# Replacements in an antibody against a BrnT family toxin

The target was a BrnT family toxin from Blastochloris sulfoviridis, or possibly one domain of it.

Target sequence: MYKIINHVHEFEWDEAKRLSNIEKHGVDFEDIAPAFDDEGALHIQDNRFSYGEERFIMIARYEKIILSIVYTPRGEKTRIISARAANLKERALYERS

The site centred on a strand running from L42 to Q45, along with other strand residues such as H9, F56, I57 and Y71. Helices contributed F36, K89, E90 and L93, and loops supplied E39, A41, R48 and R96.

The binder was an antibody Fv, and its starting design served as the first lead.

Starting sequences: VH: EVKLVESGGGLVQPGGSLTLSCATSGFAVSDYGIYWVRQTPEKRLEWVAYIFEVLGWEYYSDAVKGRFTISRDNAKNTLFLQMSRLKSEDTAVYYCARSKKDYVDYWGQGTSVTVSS VL: DVVMTQTPLSLPVSLGDQASISCRSSQSLLFSSGKNYLHWYLQKPGQSPKLLIYKASNRASGVPDRFSGSGSGTDFTLKISRVEAEDLGVYFCSQLKIIPLLTFGGGTKLEIK

Backbone model:
Amino acid sequence: MYKIINHVHEFEWDEAKRLSNIEKHGVDFEDIAPAFDDEGALHIQDNRFSYGEERFIMIARYEKIILSIVYTPRGEKTRIISARAANLKERALYERS
Amino acid sequence: EVKLVESGGGLVQPGGSLTLSCATSGFAVSDYGIYWVRQTPEKRLEWVAYIFEVLGWEYYSDAVKGRFTISRDNAKNTLFLQMSRLKSEDTAVYYCARSKKDYVDYWGQGTSVTVSS
Amino acid sequence: DVVMTQTPLSLPVSLGDQASISCRSSQSLLFSSGKNYLHWYLQKPGQSPKLLIYKASNRASGVPDRFSGSGSGTDFTLKISRVEAEDLGVYFCSQLKIIPLLTFGGGTKLEIK
């Protein structure tokens, strides 16, 4: 169920990374598109490493859990890099705001 | 009840150093992102530094990267901006400002920094 | 970076007039949620900026209903229906779509004719 009727998100990812993300984190990139429609989402510039491209972290609700999703814009598509359950600090930040 | 009060501004020579303080009350400084934002003599507002304690990250604008350091003392509810190798273009009124997710909601009164020989 | 452009730079008015201030962004501030990440601040003479409008159209606490914000995407407007002396100062639009990349417009000075 989408919160924004007139918006269409297109996503891409590396398939090997999708599979490893399921194994490591129990989160499938195919399922998490609705998190990008969360009104409460935080978007943060990811400066943890020099990636050779701009990366962002989204902290957003998906169903009953808060996710931490690393992504990068690719034209009109969003490339999902990783996704996991938010840690305690990230959940606290999400819920505080 | 939310309050931010800056101090430590003054006149300094080019190449000098200065540390600004921001005393906060009415909220825990660890619970929010905090900016240092400066207002130039031309009245432009520019973000300078940001500390995001929950994720343990500090951010700097390109203009100050490598010269300024933002930090906090959570026990004293105080933020700091350590400025070094100051240039004339750093002359401004410096504000600390509390951020919500998508906007700044409270500003301090500001402290004036003048870099001049 | 998201560049914010305000017009006019100076807006002389008589008390009781309507006033209208424009802000344009170099990138859309409309997020997929339907919210616009555009905010307005007022800096009265000798004071720091104070939040006036957040997310394009929501008045901050204590802001009179003579202030209204509108617009979407890249074009936004702040209107004051009846200017009072306490409304004088410099108005800034601002965006914070991606933390920490906070940018401001150049300001619009609302002043008496």

H: and L: mark the antibody's heavy and light chains, and target residues have no prefix. Numbering runs sequentially along each chain, without an antibody numbering scheme. All structures and binding outcomes here were computational predictions, and none was measured.

## Design 1: H:F52Y + L:L101F

H:F52, in CDR-H2, packed against I44 and L93, while L:L101, in CDR-L3, lay against Q45. With both enlarged, the design ranked about level with the start. Each new ring kept its predecessor's partners, though L:I98 lost contact with Q45. The added bulk apparently found nothing further to grip.

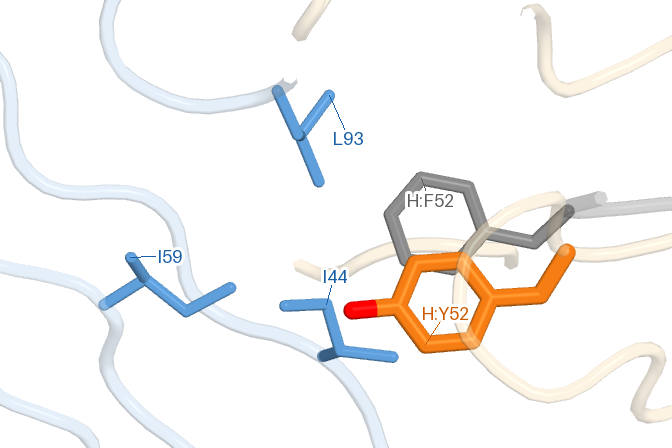
H:F52Y beside I44, I59 and L93, with the old side chain gray, the new one orange and target residues blue. In every panel, a dashed line is a polar contact in that particular model; a bond that most other predictions lack is treated as absent in the text.

## Design 2: H:D102N

H:D102, in CDR-H3, had no steady contact with the target. Exchanging its acid for an amide left the ranking essentially unchanged. The asparagine only grazed L42, so the charge here seemed to matter little.

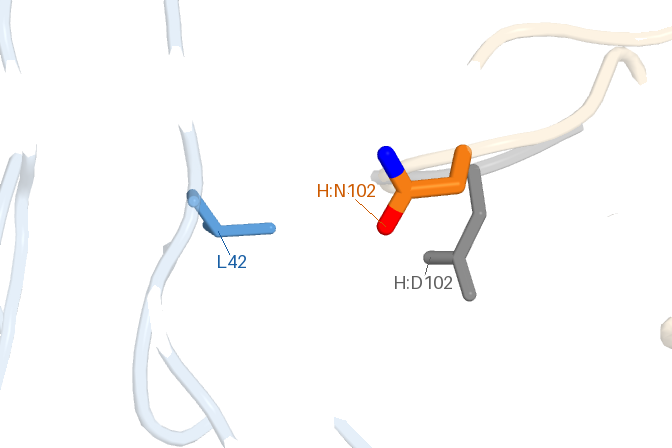
H:D102N near L42, with the old binder laid onto the new pose.

## Design 3: L:I99V + L:P100I

In CDR-L3, L:I99 packed on I44 and formed backbone-to-backbone hydrogen bonds with H43 and Q45, while L:P100 brushed Q45. The pair of replacements ranked far worse. No reliable pose emerged, leaving the cause uncertain. Proline restricts the backbone, so removing it may have loosened the loop that paired with the target strand.

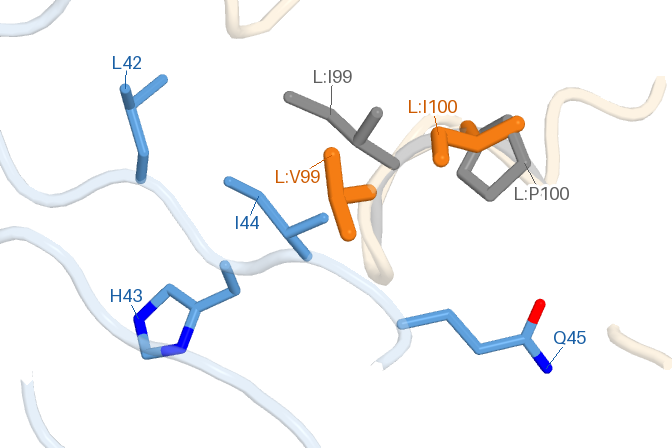
L:I99V + L:P100I laid onto the earlier design's pose, beside L42, H43, I44 and Q45.

## Design 4: L:I98V + L:I99Y

L:I98 rested on H43, Q45 and F56, next to the strand-pairing L:I99. This design ranked worse than the start and could not be placed with confidence either. Shortening one isoleucine and enlarging the other may have spoiled a close fit, but their effects could not be separated.

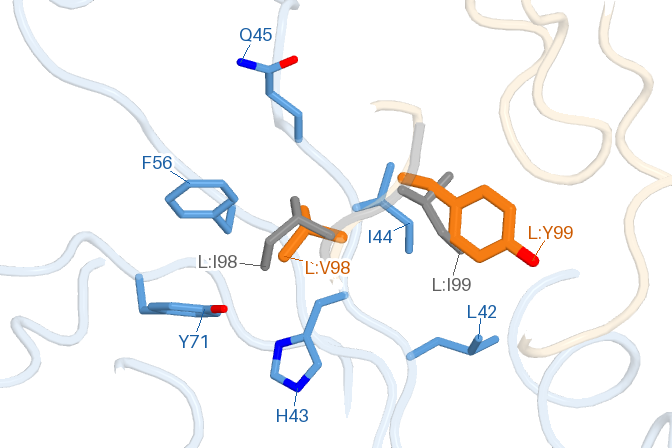
L:I98V + L:I99Y with L42, H43, I44, Q45, F56 and Y71.

## Design 5: H:D31E

H:D31, in CDR-H1, held R96 through a backbone hydrogen bond and a salt bridge. The longer acid made no real difference to the ranking. Glutamate kept the hydrogen bond and lost the bridge, suggesting that this particular ion pair was dispensable.

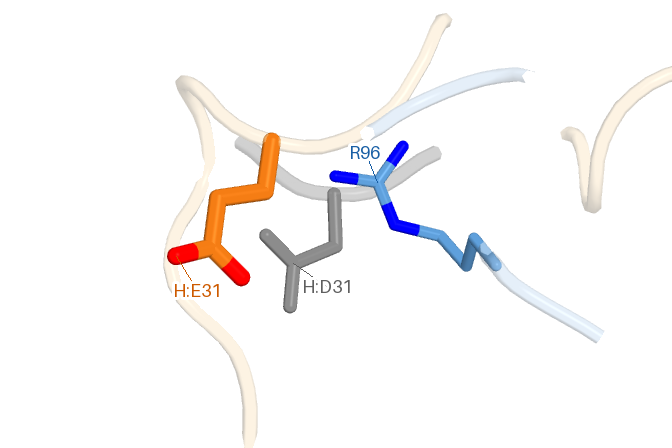
H:D31E beside R96.

## Design 6: L:G34A

L:G34, in CDR-L1, made no lasting target contact. Adding a methyl group produced a design that ranked better, and it became the current lead. The alanine touched E39 only lightly, and H:W57 gained contact with D46. Since alanine is less flexible than glycine, a steadier loop may have mattered more than the small direct contact.

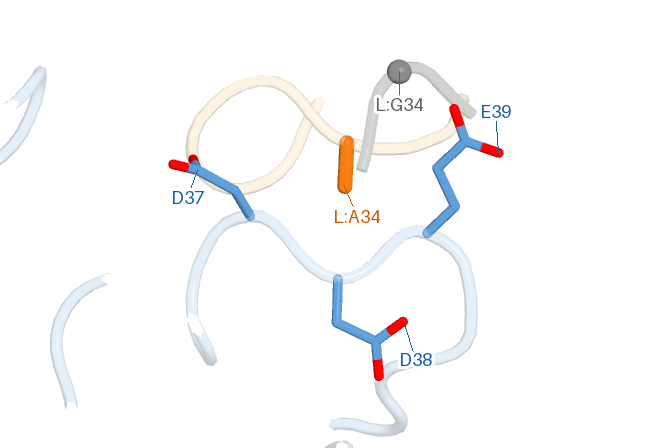
L:G34A near D37, D38 and E39, with the old binder laid onto the new pose.

## Design 7: H:Y32K + L:A34G

H:Y32, in CDR-H1, skimmed R96, and L:A34 skimmed E39. The combination ranked worse than the current lead. The lysine remained at the fringe of R96, the glycine had no steady partner, and the salt bridge from H:E53 to K89 disappeared. Undoing the alanine could account for the decline, although a positive charge near R96 may have added to it.

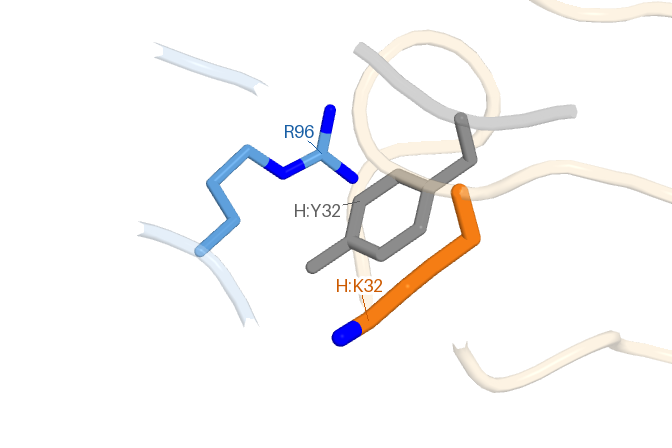
H:Y32K beside R96.

## Design 8: H:V54Y + H:K101Y

H:V54, in CDR-H2, packed on K89, E90 and L93. In the current lead, H:K101 of CDR-H3 lay along L42, L93, Y94 and R96, hydrogen bonding to the backbone of the last two. With tyrosine at both positions, the ranking held steady. H:Y54 added a hydrogen bond to E90, whereas H:Y101 packed on L42 and S97 without the lysine's bonds. Gains and losses may have cancelled.

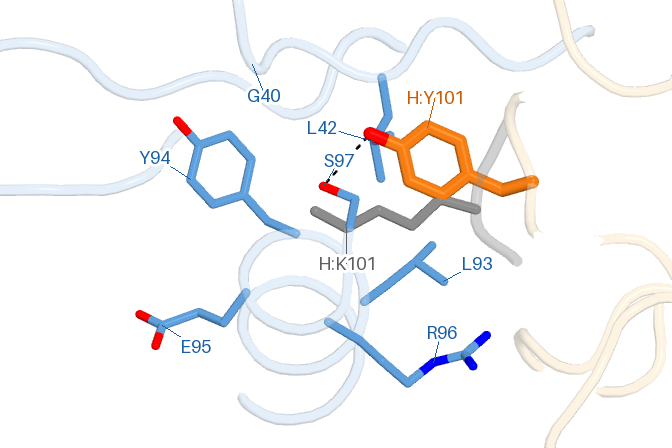
H:K101Y among G40, L42, L93, Y94, E95, R96 and S97.

## Design 9: H:D102N + L:S32F

H:D102 by now leaned on L42, and L:S32, in CDR-L1, made only glancing contact with V8, H9, F36 and D37. This design ranked better and took over as the current lead, carrying both replacements along with L:G34A.

The phenylalanine packed against H9, F36, H43, Y71 and T78, while the asparagine merely brushed A41 and L42. H:E53 also switched its salt bridge from K89 to R96. Because H:D102N alone had changed little in the starting design, the likelier source of the gain was the ring filling an aromatic patch that serine could not cover.

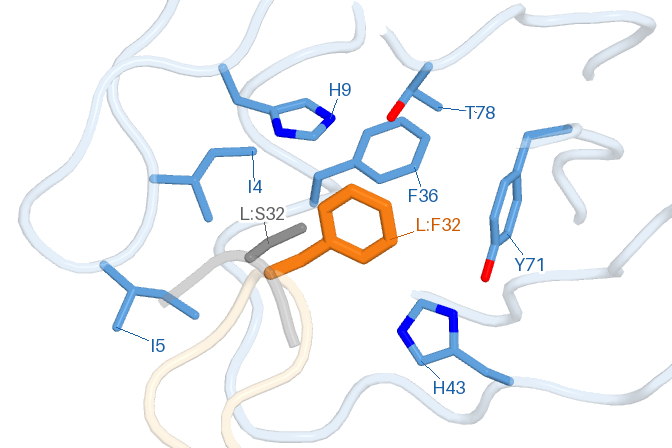
L:S32F among I4, I5, H9, F36, H43, Y71 and T78.

## Design 10: L:F32S + L:K35V

L:F32 occupied that aromatic patch, and nearby L:K35 packed on E39. Replacing both gave a far worse ranking. The serine hydrogen bonded to H7 and the backbone of F36, and the valine still touched E39. Polar bonds seemed a poor substitute for the ring's packing, though losing a positive charge beside E39 may also have counted.

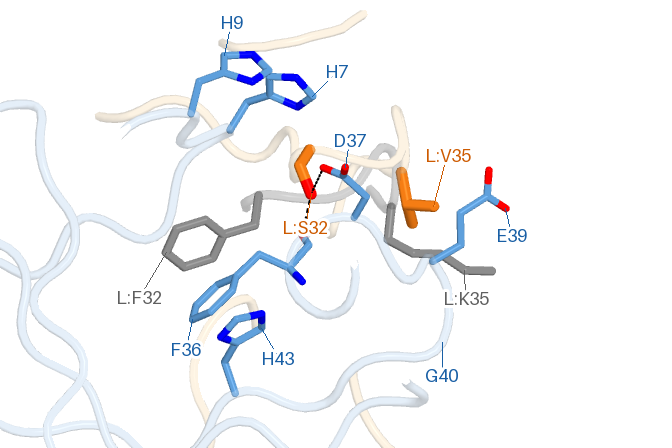
L:F32S + L:K35V with H7, H9, F36, D37, E39, G40 and H43.

## Design 11: H:D31Y

In the current lead, H:D31 met R96 through a backbone hydrogen bond. Tyrosine here ranked worse. That bond survived, but H:E53 lost its salt bridge to R96, H:K100 its bond to S97, and H:F52 its contact with I44. Since glutamate had been tolerated, this spot near K89 and R96 probably suited an acid better than a bulky neutral ring.

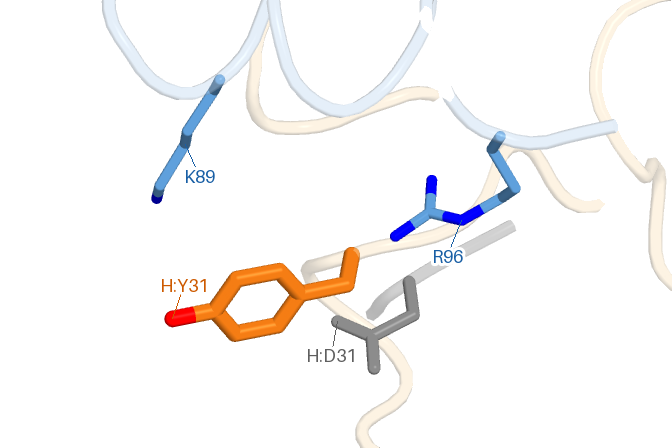
H:D31Y near K89 and R96.

## Design 12: H:W57S + L:K35A

H:W57, in CDR-H2, covered R48 and I57, and L:K35 lay against E39. Trimming both left the design roughly even with the current lead. The serine just reached N47, the alanine still met E39, and H:V54 picked up L93. Neither large side chain appeared essential, which also pointed to the lost phenylalanine as the main problem in design 10.

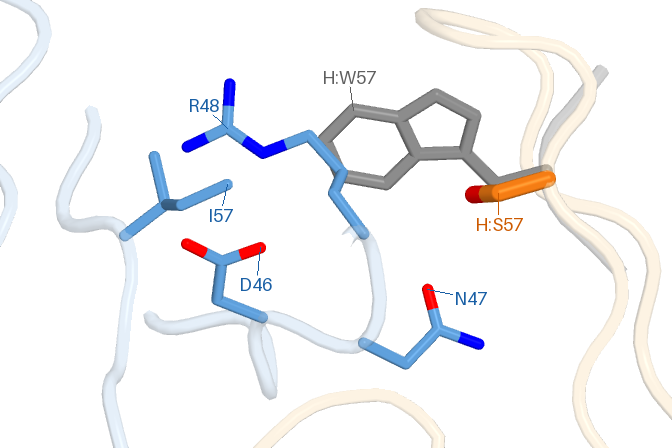
H:W57S with D46, N47, R48 and I57.

## Design 13: H:F52W + L:F31Y

H:F52 sat on I44 and L93, while L:F31, in CDR-L1, packed on H43. The result ranked worse. Tryptophan kept both hydrophobic partners, but the tyrosine left H43 and only grazed H9 and Y71. Either crowding by the larger ring or the loss of H43 packing could have been responsible.

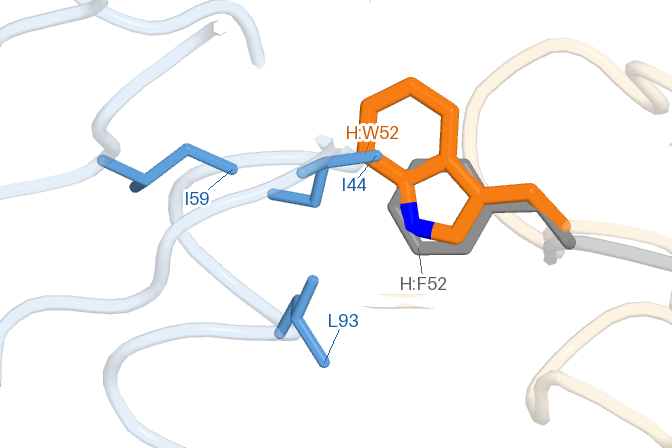
H:F52W beside I44, I59 and L93.

## Design 14: H:N102P

H:N102 was in slight contact with A41 and L42. With proline there, the design ranked far worse. Proline had no steady partner, and its neighbours let go as well: H:K100 lost its bond to S97, and H:K101 lost its hold on R96. Aspartate and asparagine had both been tolerated, so proline's constrained backbone probably distorted CDR-H3.

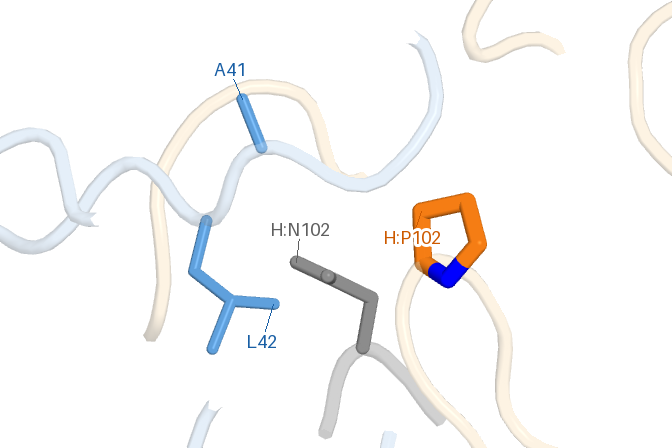
H:N102P near A41 and L42.

## Design 15: H:K101G + L:F31Y

H:K101 stretched across L42, L93, Y94 and R96, and L:F31 rested on H43. The ranking stayed about where it was. Glycine only brushed L93 and S97, and the tyrosine had no steady contact, while L:K55 gained a hydrogen bond to the backbone of S97. The contacts did not explain why so much could be lost so cheaply. Still, tolerance of L:F31Y here shifted suspicion in design 13 toward H:F52W.

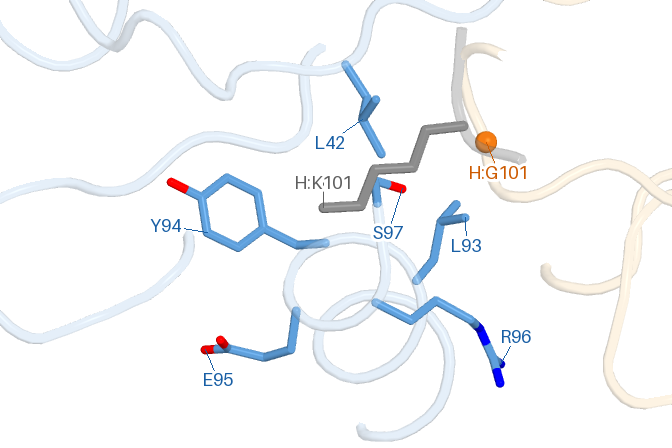
H:K101G with L42, L93, Y94, E95, R96 and S97.

## Design 16: H:Y59F + L:F31G

H:Y59, in CDR-H2, packed on Q45 and N47 and hydrogen bonded to the backbone of Q45, while L:F31 lay on H43. This pair ranked far worse than the current lead. H:F59 packed on I44, Q45 and N47 but lacked the hydroxyl for that bond, and the glycine made no steady contact. The missing bond, a more flexible CDR-L1, or both may have weakened the predicted hold on the central strand.

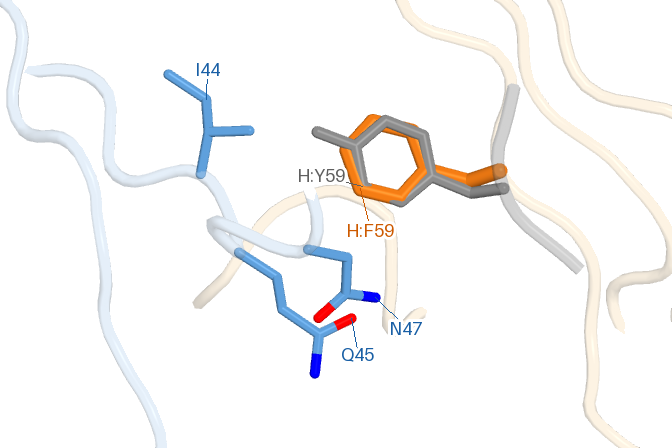
H:Y59F beside I44, Q45 and N47.

## Design 17: H:K101M + L:A34N

H:K101 bonded to the backbone of Y94 and R96 and packed around L42 and L93, while L:A34 lightly touched E39. The replacements ranked worse. Methionine packed on L42, L93 and S97 without the hydrogen bonds, and asparagine lost touch with E39. Designs with tyrosine or glycine at H:101 had held their rank, making L:A34N the more plausible cause, though it was not tested alone.

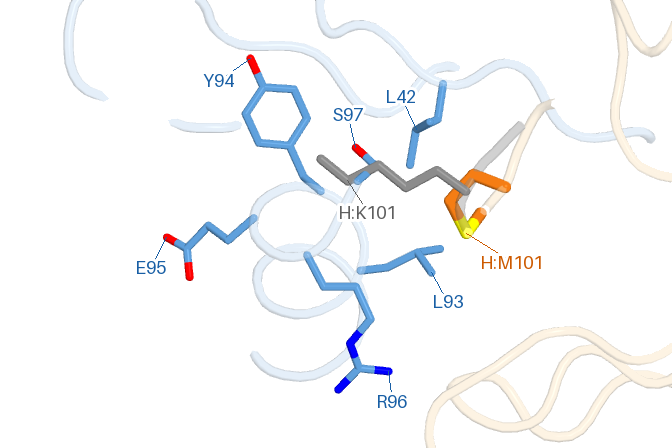
H:K101M among L42, L93, Y94, E95, R96 and S97.

## Design 18: H:V29I + L:Y37F

H:V29, in CDR-H1, had no steady target contact, and L:Y37, in CDR-L1, hydrogen bonded to the backbone of A41. The design ranked better and became the current lead. The isoleucine stayed clear of the target, the phenylalanine only grazed A41, and L:F32 lost contact with T78. These contacts offered no explanation for the gain. Improved packing within the antibody was possible, but neither replacement could be credited alone.

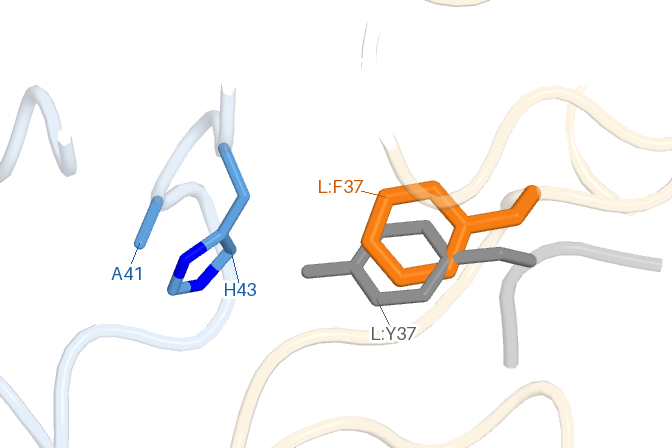
L:Y37F near A41 and H43.

## The final design

Design 18 was the best overall. It carried H:V29I + H:D102N + L:S32F + L:G34A + L:Y37F, ranked far better than the start, and had a confidently predicted interface.

Final sequences: VH: EVKLVESGGGLVQPGGSLTLSCATSGFAISDYGIYWVRQTPEKRLEWVAYIFEVLGWEYYSDAVKGRFTISRDNAKNTLFLQMSRLKSEDTAVYYCARSKKNYVDYWGQGTSVTVSS VL: DVVMTQTPLSLPVSLGDQASISCRSSQSLLFFSAKNFLHWYLQKPGQSPKLLIYKASNRASGVPDRFSGSGSGTDFTLKISRVEAEDLGVYFCSQLKIIPLLTFGGGTKLEIK

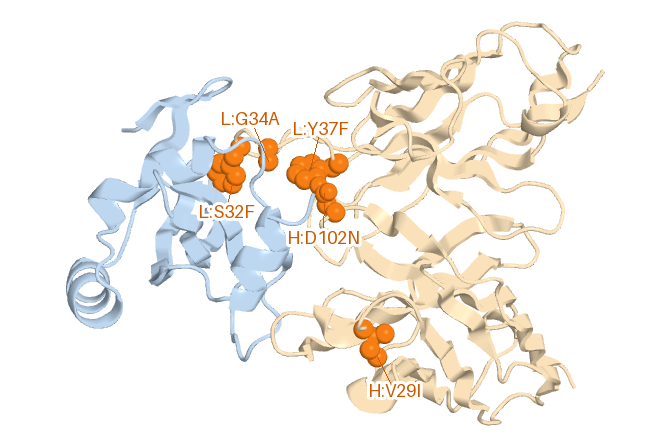
The whole final complex, with the target pale blue, the binder pale orange and side chains that differ from the start as orange spheres.

## What this target wanted from a binder

The predictions favored a close fit along H43 to Q45, with L:I98 packing there, L:I99 pairing backbone to backbone, and H:Y59 offering a hydroxyl to the backbone of Q45. The clearest side-chain opportunity was the patch of H9, F36, H43 and Y71, which suited phenylalanine at L:32. Alanine was preferred at L:34, a phenylalanine-sized ring at H:52 over I44 and L93, and an acid at H:31 near K89 and R96. H:I29 and L:F37 were favored as a pair.

H:W57, L:K35 and H:K101 appeared more negotiable despite their contacts, although each was replaced only alongside another residue. The predictions argued most directly against proline at H:102 and tyrosine at H:31. Paired replacements also warned against disturbing L:I98 through L:P100, returning L:32 to serine, or removing the H:Y59 hydroxyl together with the L:F31 ring.